# Substitutions in a minibinder against a Xanthomonas discoidin domain-containing protein

Target, a discoidin domain-containing protein from Xanthomonas: MHSRLKNDDSIAAAVDGDRDTFWNAPDGSHHATLELQFKQPVTFDTALSMEWLNDGQLVQKYAVEVFRDGAWVKVAQAQAIGHMKIDHFPAVTASRVRLNILSSVDAAHIREFQLFNVGAAAAR

Starting binder: GTKRIRRRTGFKDQKLYRKRYINEDGEKITVIVPEGSDDQILAIFDENGNLIPEAVDLDDYELIEDDEIESEYEEGELIISVD

Predicted starting complex, target first:
Amino acid sequence: MHSRLKNDDSIAAAVDGDRDTFWNAPDGSHHATLELQFKQPVTFDTALSMEWLNDGQLVQKYAVEVFRDGAWVKVAQAQAIGHMKIDHFPAVTASRVRLNILSSVDAAHIREFQLFNVGAAAAR
Amino acid sequence: GTKRIRRRTGFKDQKLYRKRYINEDGEKITVIVPEGSDDQILAIFDENGNLIPEAVDLDDYELIEDDEIESEYEEGELIISVD
Repeated sequence: MHSRLKNDDSIAAAVDGDRDTFWNAPDGSHHATLELQFKQPVTFDTALSMEWLNDGQLVQKYAVEVFRDGAWVKVAQAQAIGHMKIDHFPAVTASRVRLNILSSVDAAHIREFQLFNVGAAAAR
Repeated sequence: GTKRIRRRTGFKDQKLYRKRYINEDGEKITVIVPEGSDDQILAIFDENGNLIPEAVDLDDYELIEDDEIESEYEEGELIISVD
């Protein structure tokens, strides 16, 4: 297996759809956030997260959160990301969305964080 | 501390495929798959539009519709915070 990331480019890798790249949380961190800010609110009911596992599975707890009325609100949470984690929830509309790594054994390695509206796609 | 990195990071134009299947009992499901992932199923819905939370063996089903759905492109900004 291989690691493809360099320091300066790692942040974009988590959201660029290229599964051969990943974002490194800062060295020595045990929690961190990856926030997406959109120019217009987006509506989504599904989040996909992927962890780079070459250094082992590091994420111990995470949440997907949206910023609403001055506070972060969890729309999903779990105790592992692993190779791929898909979270489904009632559709939300927000301009700020984050992957909140609440606990990790070492600096987290995130390959992907993507949002989808699968309910709209399924509608006739 | 908080580090803010301004980059153009949005949803890409990511195509979704809406695939409808039927089994020998006439039961239909709708499967949502993103472009660029060979075997990634994002969601499976029953005929009533309810999410099926478990894996489905598509070998029991025959494909009857396969439609491409364009996702809207949304530009965004990536921000990183550490504590």

All structures and binding outcomes here are computed, not measured.

## Design 1: R7H, I80Y, S81W

In binder strand 1, R7 grazes target A12. In strand 6, I80 packs on target I11 and W23, and S81 hydrogen-bonds to target T33 through the backbone. The predicted entry for R7H, I80Y and S81W is no change from the starting binder, which remains the reference. Each new residue keeps its predecessor's contacts, probably because backbone pairing tolerates different side chains and tyrosine can cover the same nonpolar patch.

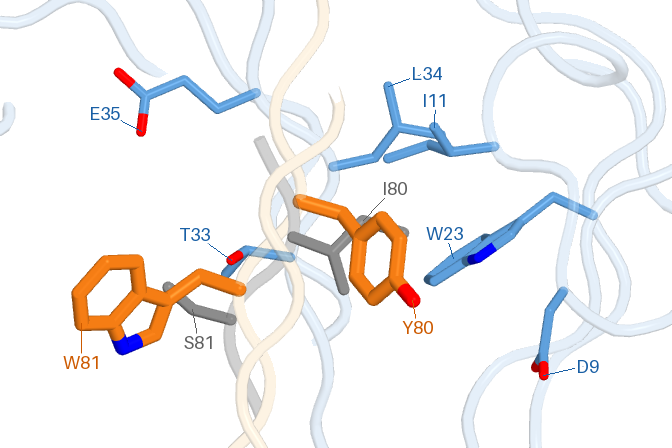
I80Y and S81W near target I11, W23 and T33, with old side chains gray, new ones orange and target residues blue. The close-ups each come from a single predicted structure, whose polar contacts are dashed; the text goes by what most predictions agree on, which may be fewer bonds.

## Design 2: R18Y, G76M, D83Q

Binder R18, in strand 2, hydrogen-bonds to the backbone of target A121 and A123. G76, in strand 6, skims target Q37 and F38, and terminal D83 hydrogen-bonds to target H31. Once these substitutions are made, the binder is predicted to grip more loosely than the reference, which stays. The pose shifts and M76 packs on target L36 and F38, but Y18 and Q83 only pack. Their lost hydrogen bonds may outweigh the added packing.

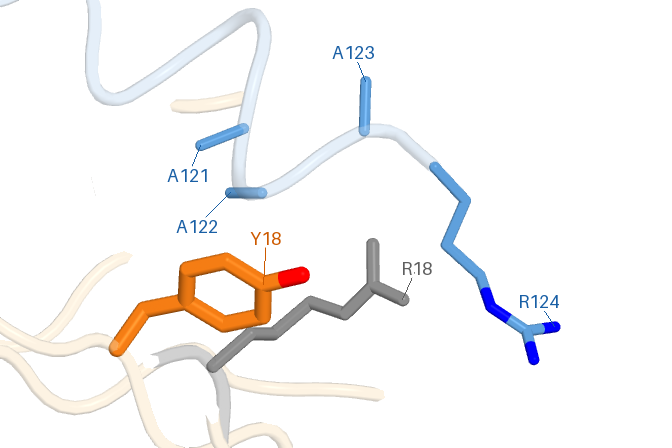
R18Y beside target A121, A122, A123 and R124.

## Design 3: Q40G, A43L

Binder loop residue Q40 rests on target M84, and A43, in strand 4, on target V118. In the model, Q40G with A43L leaves the complex about as stable, so neither is kept. The pose shifts, G40 has no steady contact, and L43 reaches target I86 and H88. Lost and gained packing may cancel.

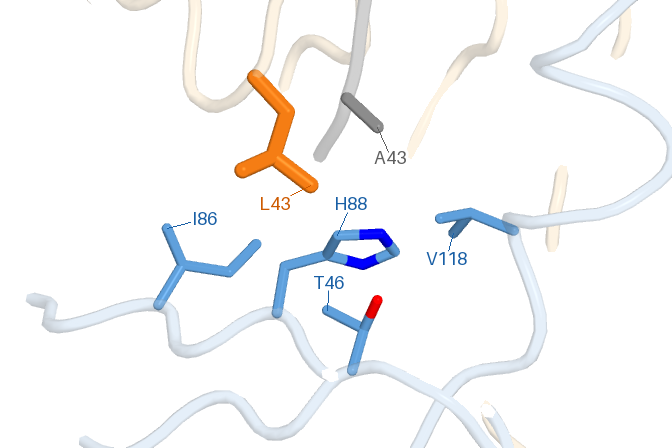
A43L among target T46, I86, H88 and V118.

## Design 4: I32L, I79V

I32, in binder strand 3, packs on target V118, A121 and A122. I79, in strand 6, pairs backbones with target E35 and packs on E35 and Q37. The predicted binding call is no change, and the reference stands. In a different pose, L32 touches target I86 and V118, while V79 retains only Q37. The contacts do not explain the even result.

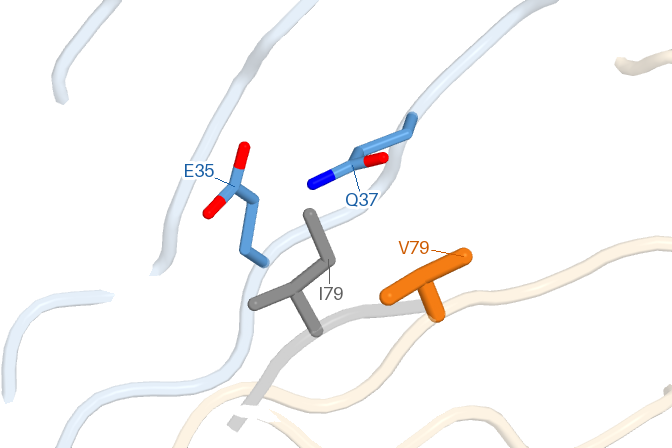
I79V beside target E35 and Q37.

## Design 5: L16Y, F45P

Binder L16, in strand 2, packs on target F116, and F45, in strand 4, on target V118 and A122. Probably, L16Y with F45P leaves the binder binding far less tightly, and both are dropped. No reliable pose emerges. Proline removes an aromatic ring and a backbone NH, so it could disrupt the strand, though tyrosine may also crowd its site.

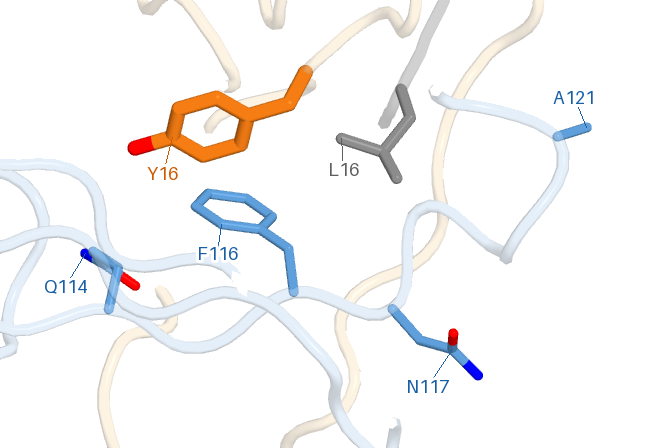
L16Y with target Q114, F116, N117 and A121.

## Design 6: Q14N, E77D

Binder loop residue Q14 hydrogen-bonds to target Q114 and packs on F116. E77, in strand 6, pairs backbones with target Q37. This pair enters as a predicted regression and is discarded. The pose differs: N14 merely packs on target Q114, and D77 pairs with target K39. Asparagine may be too short for the original bond, and aspartate, a poorer strand former, may unsettle the pairing.

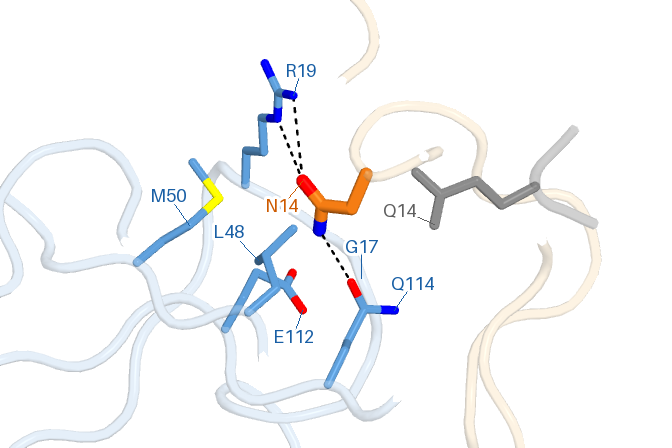
Q14N near target R19, L48 and Q114, with the old binder laid onto the new pose.

## Design 7: G10P, F11Y, D13F

All three sit in binder strand 1. G10 brushes target F38, F11 packs on target F38, V42 and L115, and D13 has no steady contact. With these substitutions, the binder is expected to grip more tightly, and this design becomes the reference. Y11 packs on target V15, L36 and F38 and hydrogen-bonds to the L115 backbone, while F13 takes over V42 and L115. P10 makes no lasting contact. Two rings plausibly cover this hydrophobic surface better than one, though no substitution is isolated.

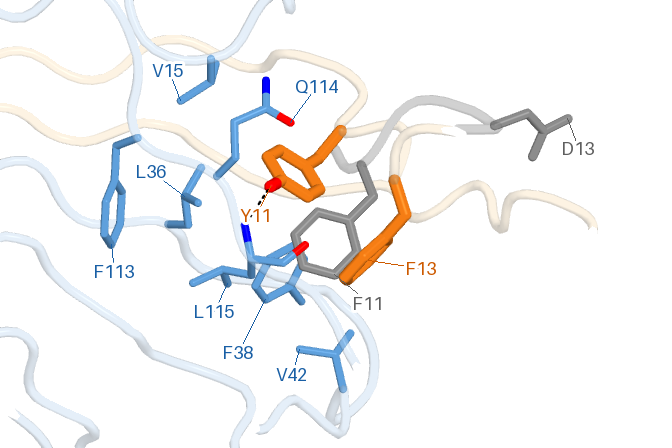
F11Y and D13F against target V15, L36, F38, V42 and L115.

## Design 8: I69V, E77D

I69, in binder strand 5, packs on target A121, and E77, in strand 6, pairs with target Q37. The computed outcome is a greatly destabilized complex, so the reference holds. V69 still touches target A121, but the pose differs and D77 again pairs with target K39. The repetition suggests that aspartate moves the strand pairing.

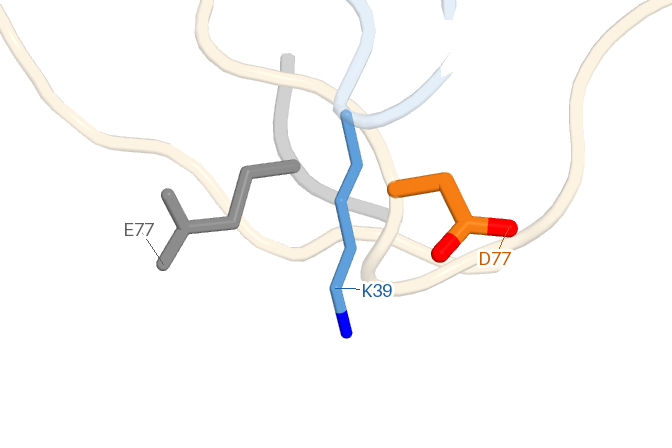
E77D beside target K39, with the old binder laid onto the new pose.

## Design 9: S37V, E75Y

Binder loop residue S37 lightly touches target R19. E75, in strand 6, makes a salt bridge and a backbone bond with target K39. The modelled call for S37V and E75Y is no change, and neither carries forward. V37 has no steady contact and Y75 only grazes target K39, suggesting that the salt bridge contributes little.

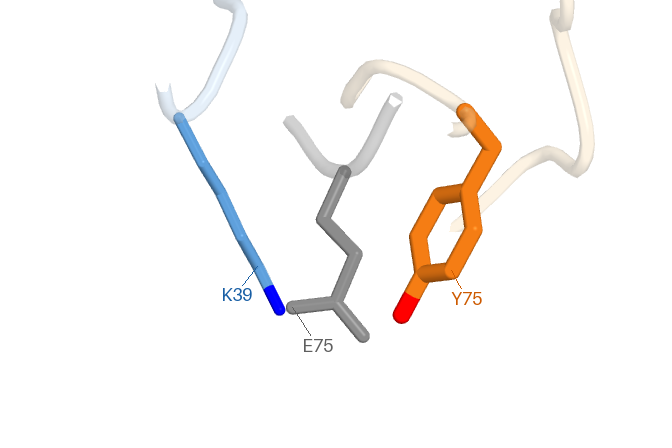
E75Y beside target K39, with the old binder laid onto the new pose.

## Design 10: K3R, Q40I

K3, in binder strand 1, has no steady target contact. Loop residue Q40 now hydrogen-bonds to target R19 and packs on M84. The prediction is that K3R with Q40I leaves the binder binding more tightly, making this the reference. R3 stays off the target, I40 packs on target R19 and M84, and binder D39 gains a salt bridge to R19. Isoleucine likely suits methionine and arginine's aliphatic stem, although R3 could help indirectly.

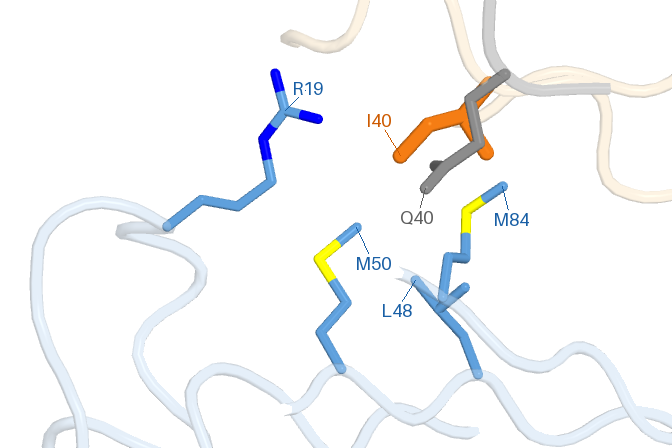
Q40I among target R19, L48, M50 and M84.

## Design 11: P34E, E72M

P34, in binder strand 3, packs on target F116, while E72, in strand 6, has no steady contact. The predicted entry is a large regression, and the reference is retained. The model finds no dependable pose. A charge against the target's phenyl ring may be costly, but M72 cannot be ruled out.

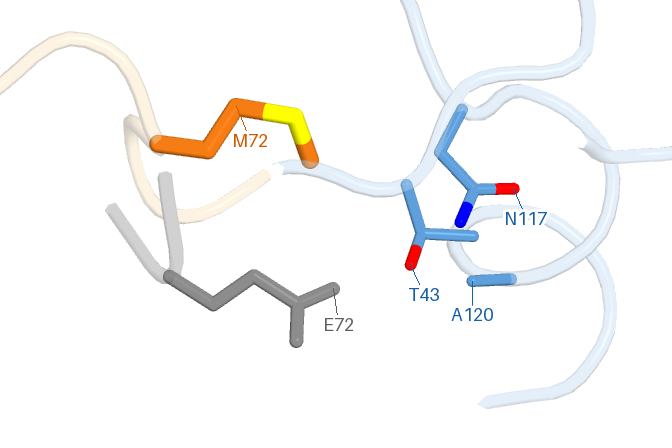
E72M near target T43, N117 and A120, with the variant laid onto the earlier design's pose.

## Design 12: L42F, A43I

In binder strand 4, L42 packs on target F116 and V118 and makes a backbone hydrogen bond to H88. A43 also packs on target V118. Once both are enlarged, the predicted grip is much looser, and both are set aside. The pose shifts: F42 only skims target I86, and I43 meets target T46, I86 and F116. Leucine at 43 was tolerated alongside Q40G, so bulk at 42 or branching at 43 may displace the strand.

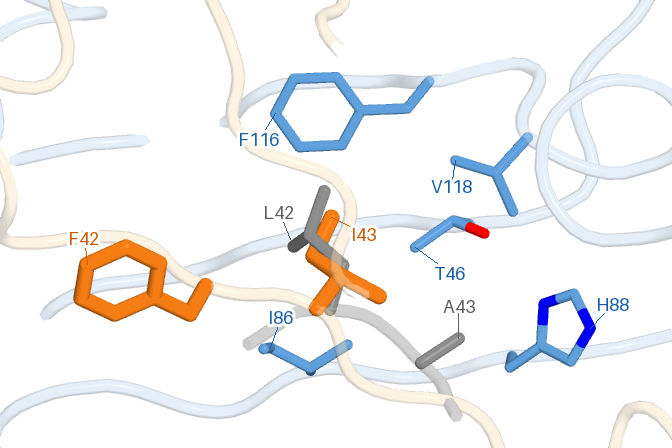
L42F and A43I near target I86, H88, F116 and V118.

## Design 13: Y11V, Q14L, I32Y

Binder Y11, in strand 1, packs on target V15, L36, F38 and Q114 and hydrogen-bonds to Q114 and L115. Loop residue Q14 brushes target Q114 and F116, and I32, in strand 3, covers target V118, A121 and A122. Together the substitutions strongly destabilize the modelled complex and are not kept. L14 adds contacts, but V11 keeps only target F38, and Y32 only V118. Valine is probably too small for its site, and tyrosine may lift the binder off the target's terminal helix.

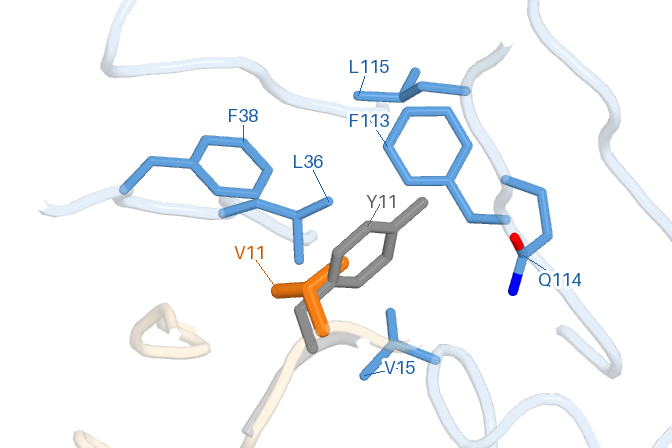
Y11V with target V15, L36, F38, Q114 and L115.

## Design 14: R7V, I69V, Y73F

Binder R7, in strand 1, hydrogen-bonds to the backbone of target D8. I69, in strand 5, packs on target A121 and R124. Y73, in strand 6, packs on target V42 and hydrogen-bonds to the T43 backbone. The computed call is a large loss, so the reference stays. No trustworthy pose remains to explain it. Two hydrogen-bonding groups disappear, and both designs containing I69V fare badly, but the cause is unresolved.

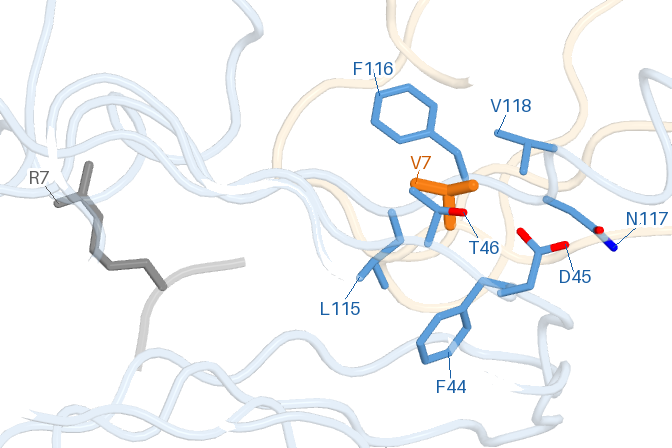
R7V with target F44, D45, T46 and F116, with the variant laid onto the earlier design's pose.

## Design 15: Y11F, G76A

Binder Y11, in strand 1, hydrogen-bonds to target Q114 and L115 from its hydrophobic site. G76, in strand 6, grazes target Q37 and F38. The binder is expected to bind just as tightly with Y11F and G76A, and the reference is unchanged. F11 keeps the packing without the hydrogen bonds, and A76 touches target L36 and F38. The ring seems to matter more than the hydroxyl, unless alanine offsets a loss.

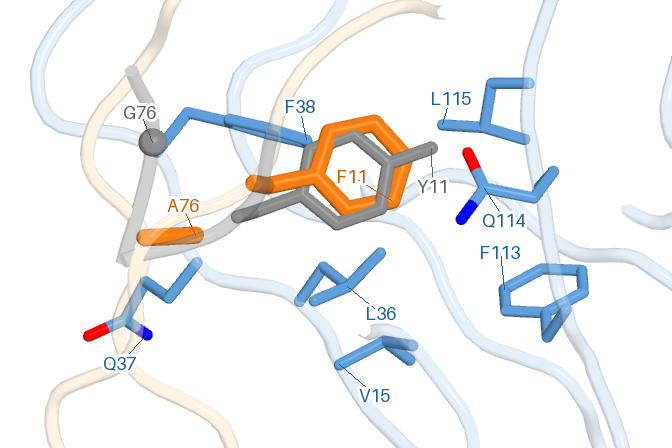
Y11F and G76A near target V15, L36, F38 and L115.

## Design 16: R7M, G76I

R7, in binder strand 1, bonds to the backbone of target D8, and G76, in strand 6, hardly reaches target Q37 and F38. The pair enters as a predicted improvement and becomes the reference. M7 packs on target I11 and A12, and I76 on target L36, Q37 and F38. Both plausibly bury more nonpolar surface. Designs with alanine or methionine at 76 brought no gain, so isoleucine's strand-favoring shape, or M7, may be the difference.

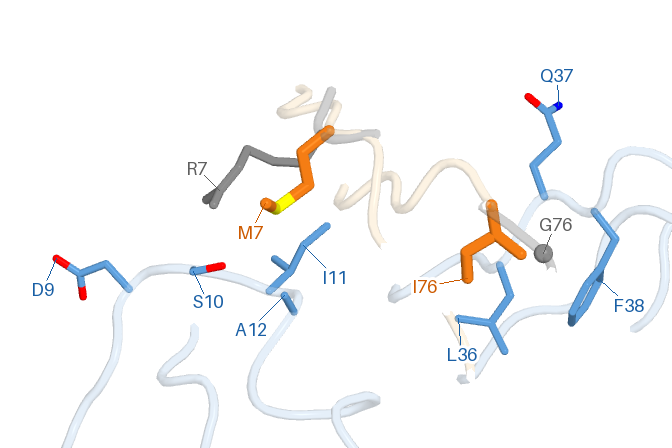
R7M and G76I against target I11, A12, L36, Q37 and F38.

## Design 17: K12R, L51K

K12, in binder strand 1, skims target Q114, and loop residue L51 packs on target H88. After K12R and L51K, the binder is predicted to grip more loosely, so both are dropped. R12 has no steady contact, while K51 still packs on target H88 and adds a hydrogen bond. That bond may not repay the cost of partly burying a charge.

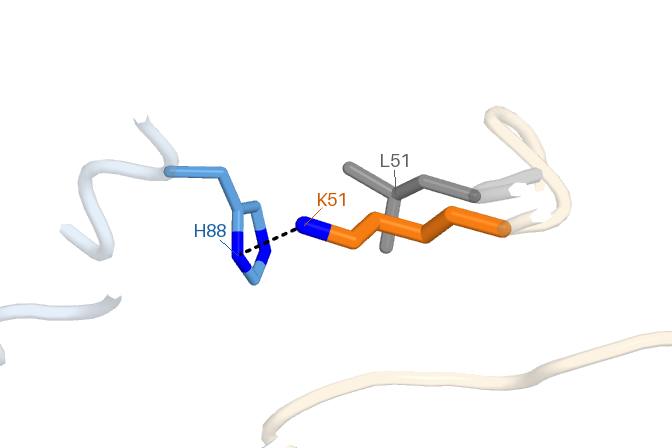
L51K beside target H88.

## Design 18: E74K, I79F

In binder strand 6, E74 packs on target F38 and hydrogen-bonds to the K39 backbone. I79 pairs with target E35 and packs on E35 and Q37. The modelled outcome is a destabilized complex, and the reference stands. F79 preserves those contacts, whereas K74 loses the hydrogen bond. That loss, with a positive charge near target K39, is a plausible cause.

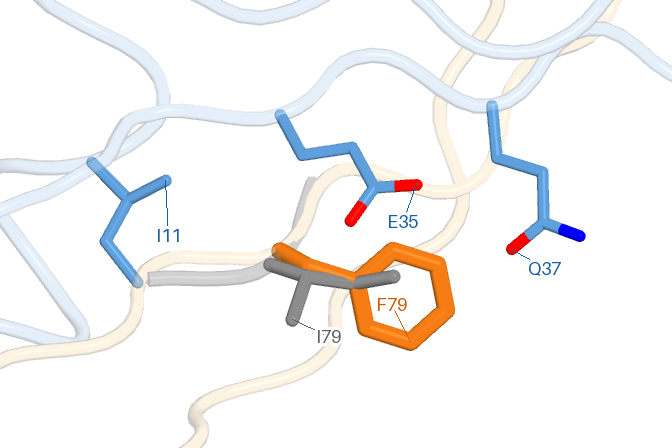
I79F near target I11, E35 and Q37.

## Design 19: I40R, E74A, L78Y

Binder loop residue I40 packs on target R19, L48 and M84. In strand 6, E74 contacts target F38 and K39, and L78 nestles among target I11, A12, V15 and L34. The predicted call is a large loss, and none is kept. R40 brings like charge close to target R19, A74 loses the bond to K39, and Y78 leaves its hydrophobic site to pair with target Q37. Repulsion and a slipped strand may both contribute.

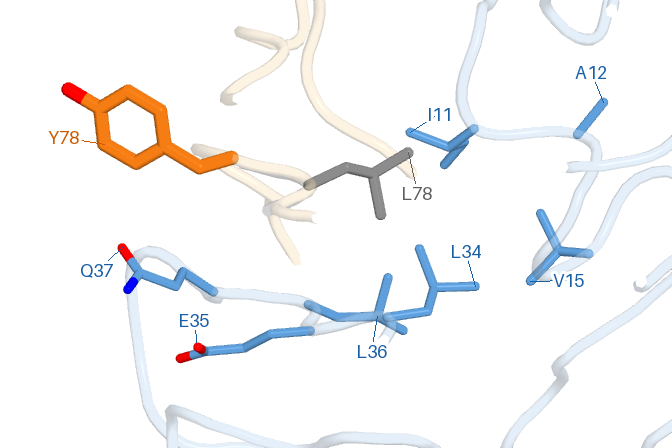
L78Y with target I11, A12, V15, L34 and Q37.

## The final design

Design 16 is the best overall, with far better predicted binding than the start and a confidently modelled interface. It carries K3R, R7M, G10P, F11Y, D13F, Q40I and G76I.

Final binder: GTRRIRMRTPYKFQKLYRKRYINEDGEKITVIVPEGSDDIILAIFDENGNLIPEAVDLDDYELIEDDEIESEYEEIELIISVD

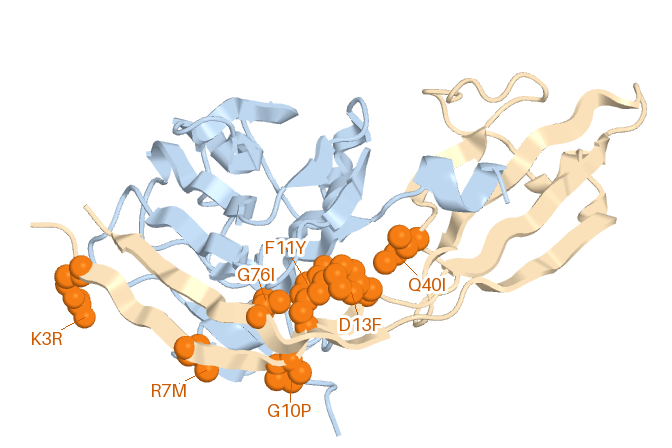
The whole final complex, with the target pale blue, the binder pale orange and side chains that differ from the start as orange spheres.

## What the target wants

The predictions favor a binder strand paired with target T33, E35 and Q37 through binder positions 81, 79 and 77, with hydrophobic side chains alongside. Binder M7, I76, L78 and I80 cover target I11, A12, W23, L34, L36 and F38. Aromatic rings at binder 11 and 13 suit target V15, F38 and V42, with the hydroxyl at 11 apparently optional.

They also favor nonpolar packing on target F116, V118, A121 and A122, supplied by binder L16, I32, P34, L42, A43, F45 and I69. Isoleucine at binder 40 suits target R19, L48 and M84, and glutamate at 74 can bond to the target K39 backbone.

Substitutions were always tested in groups, so the cautions are inferences. The predictions disfavor aspartate at binder 77, proline at 45, shrinking 11 or 69, large rings at 32, 42 or 78, charges at 34 or 51, and positive residues facing target R19 or K39.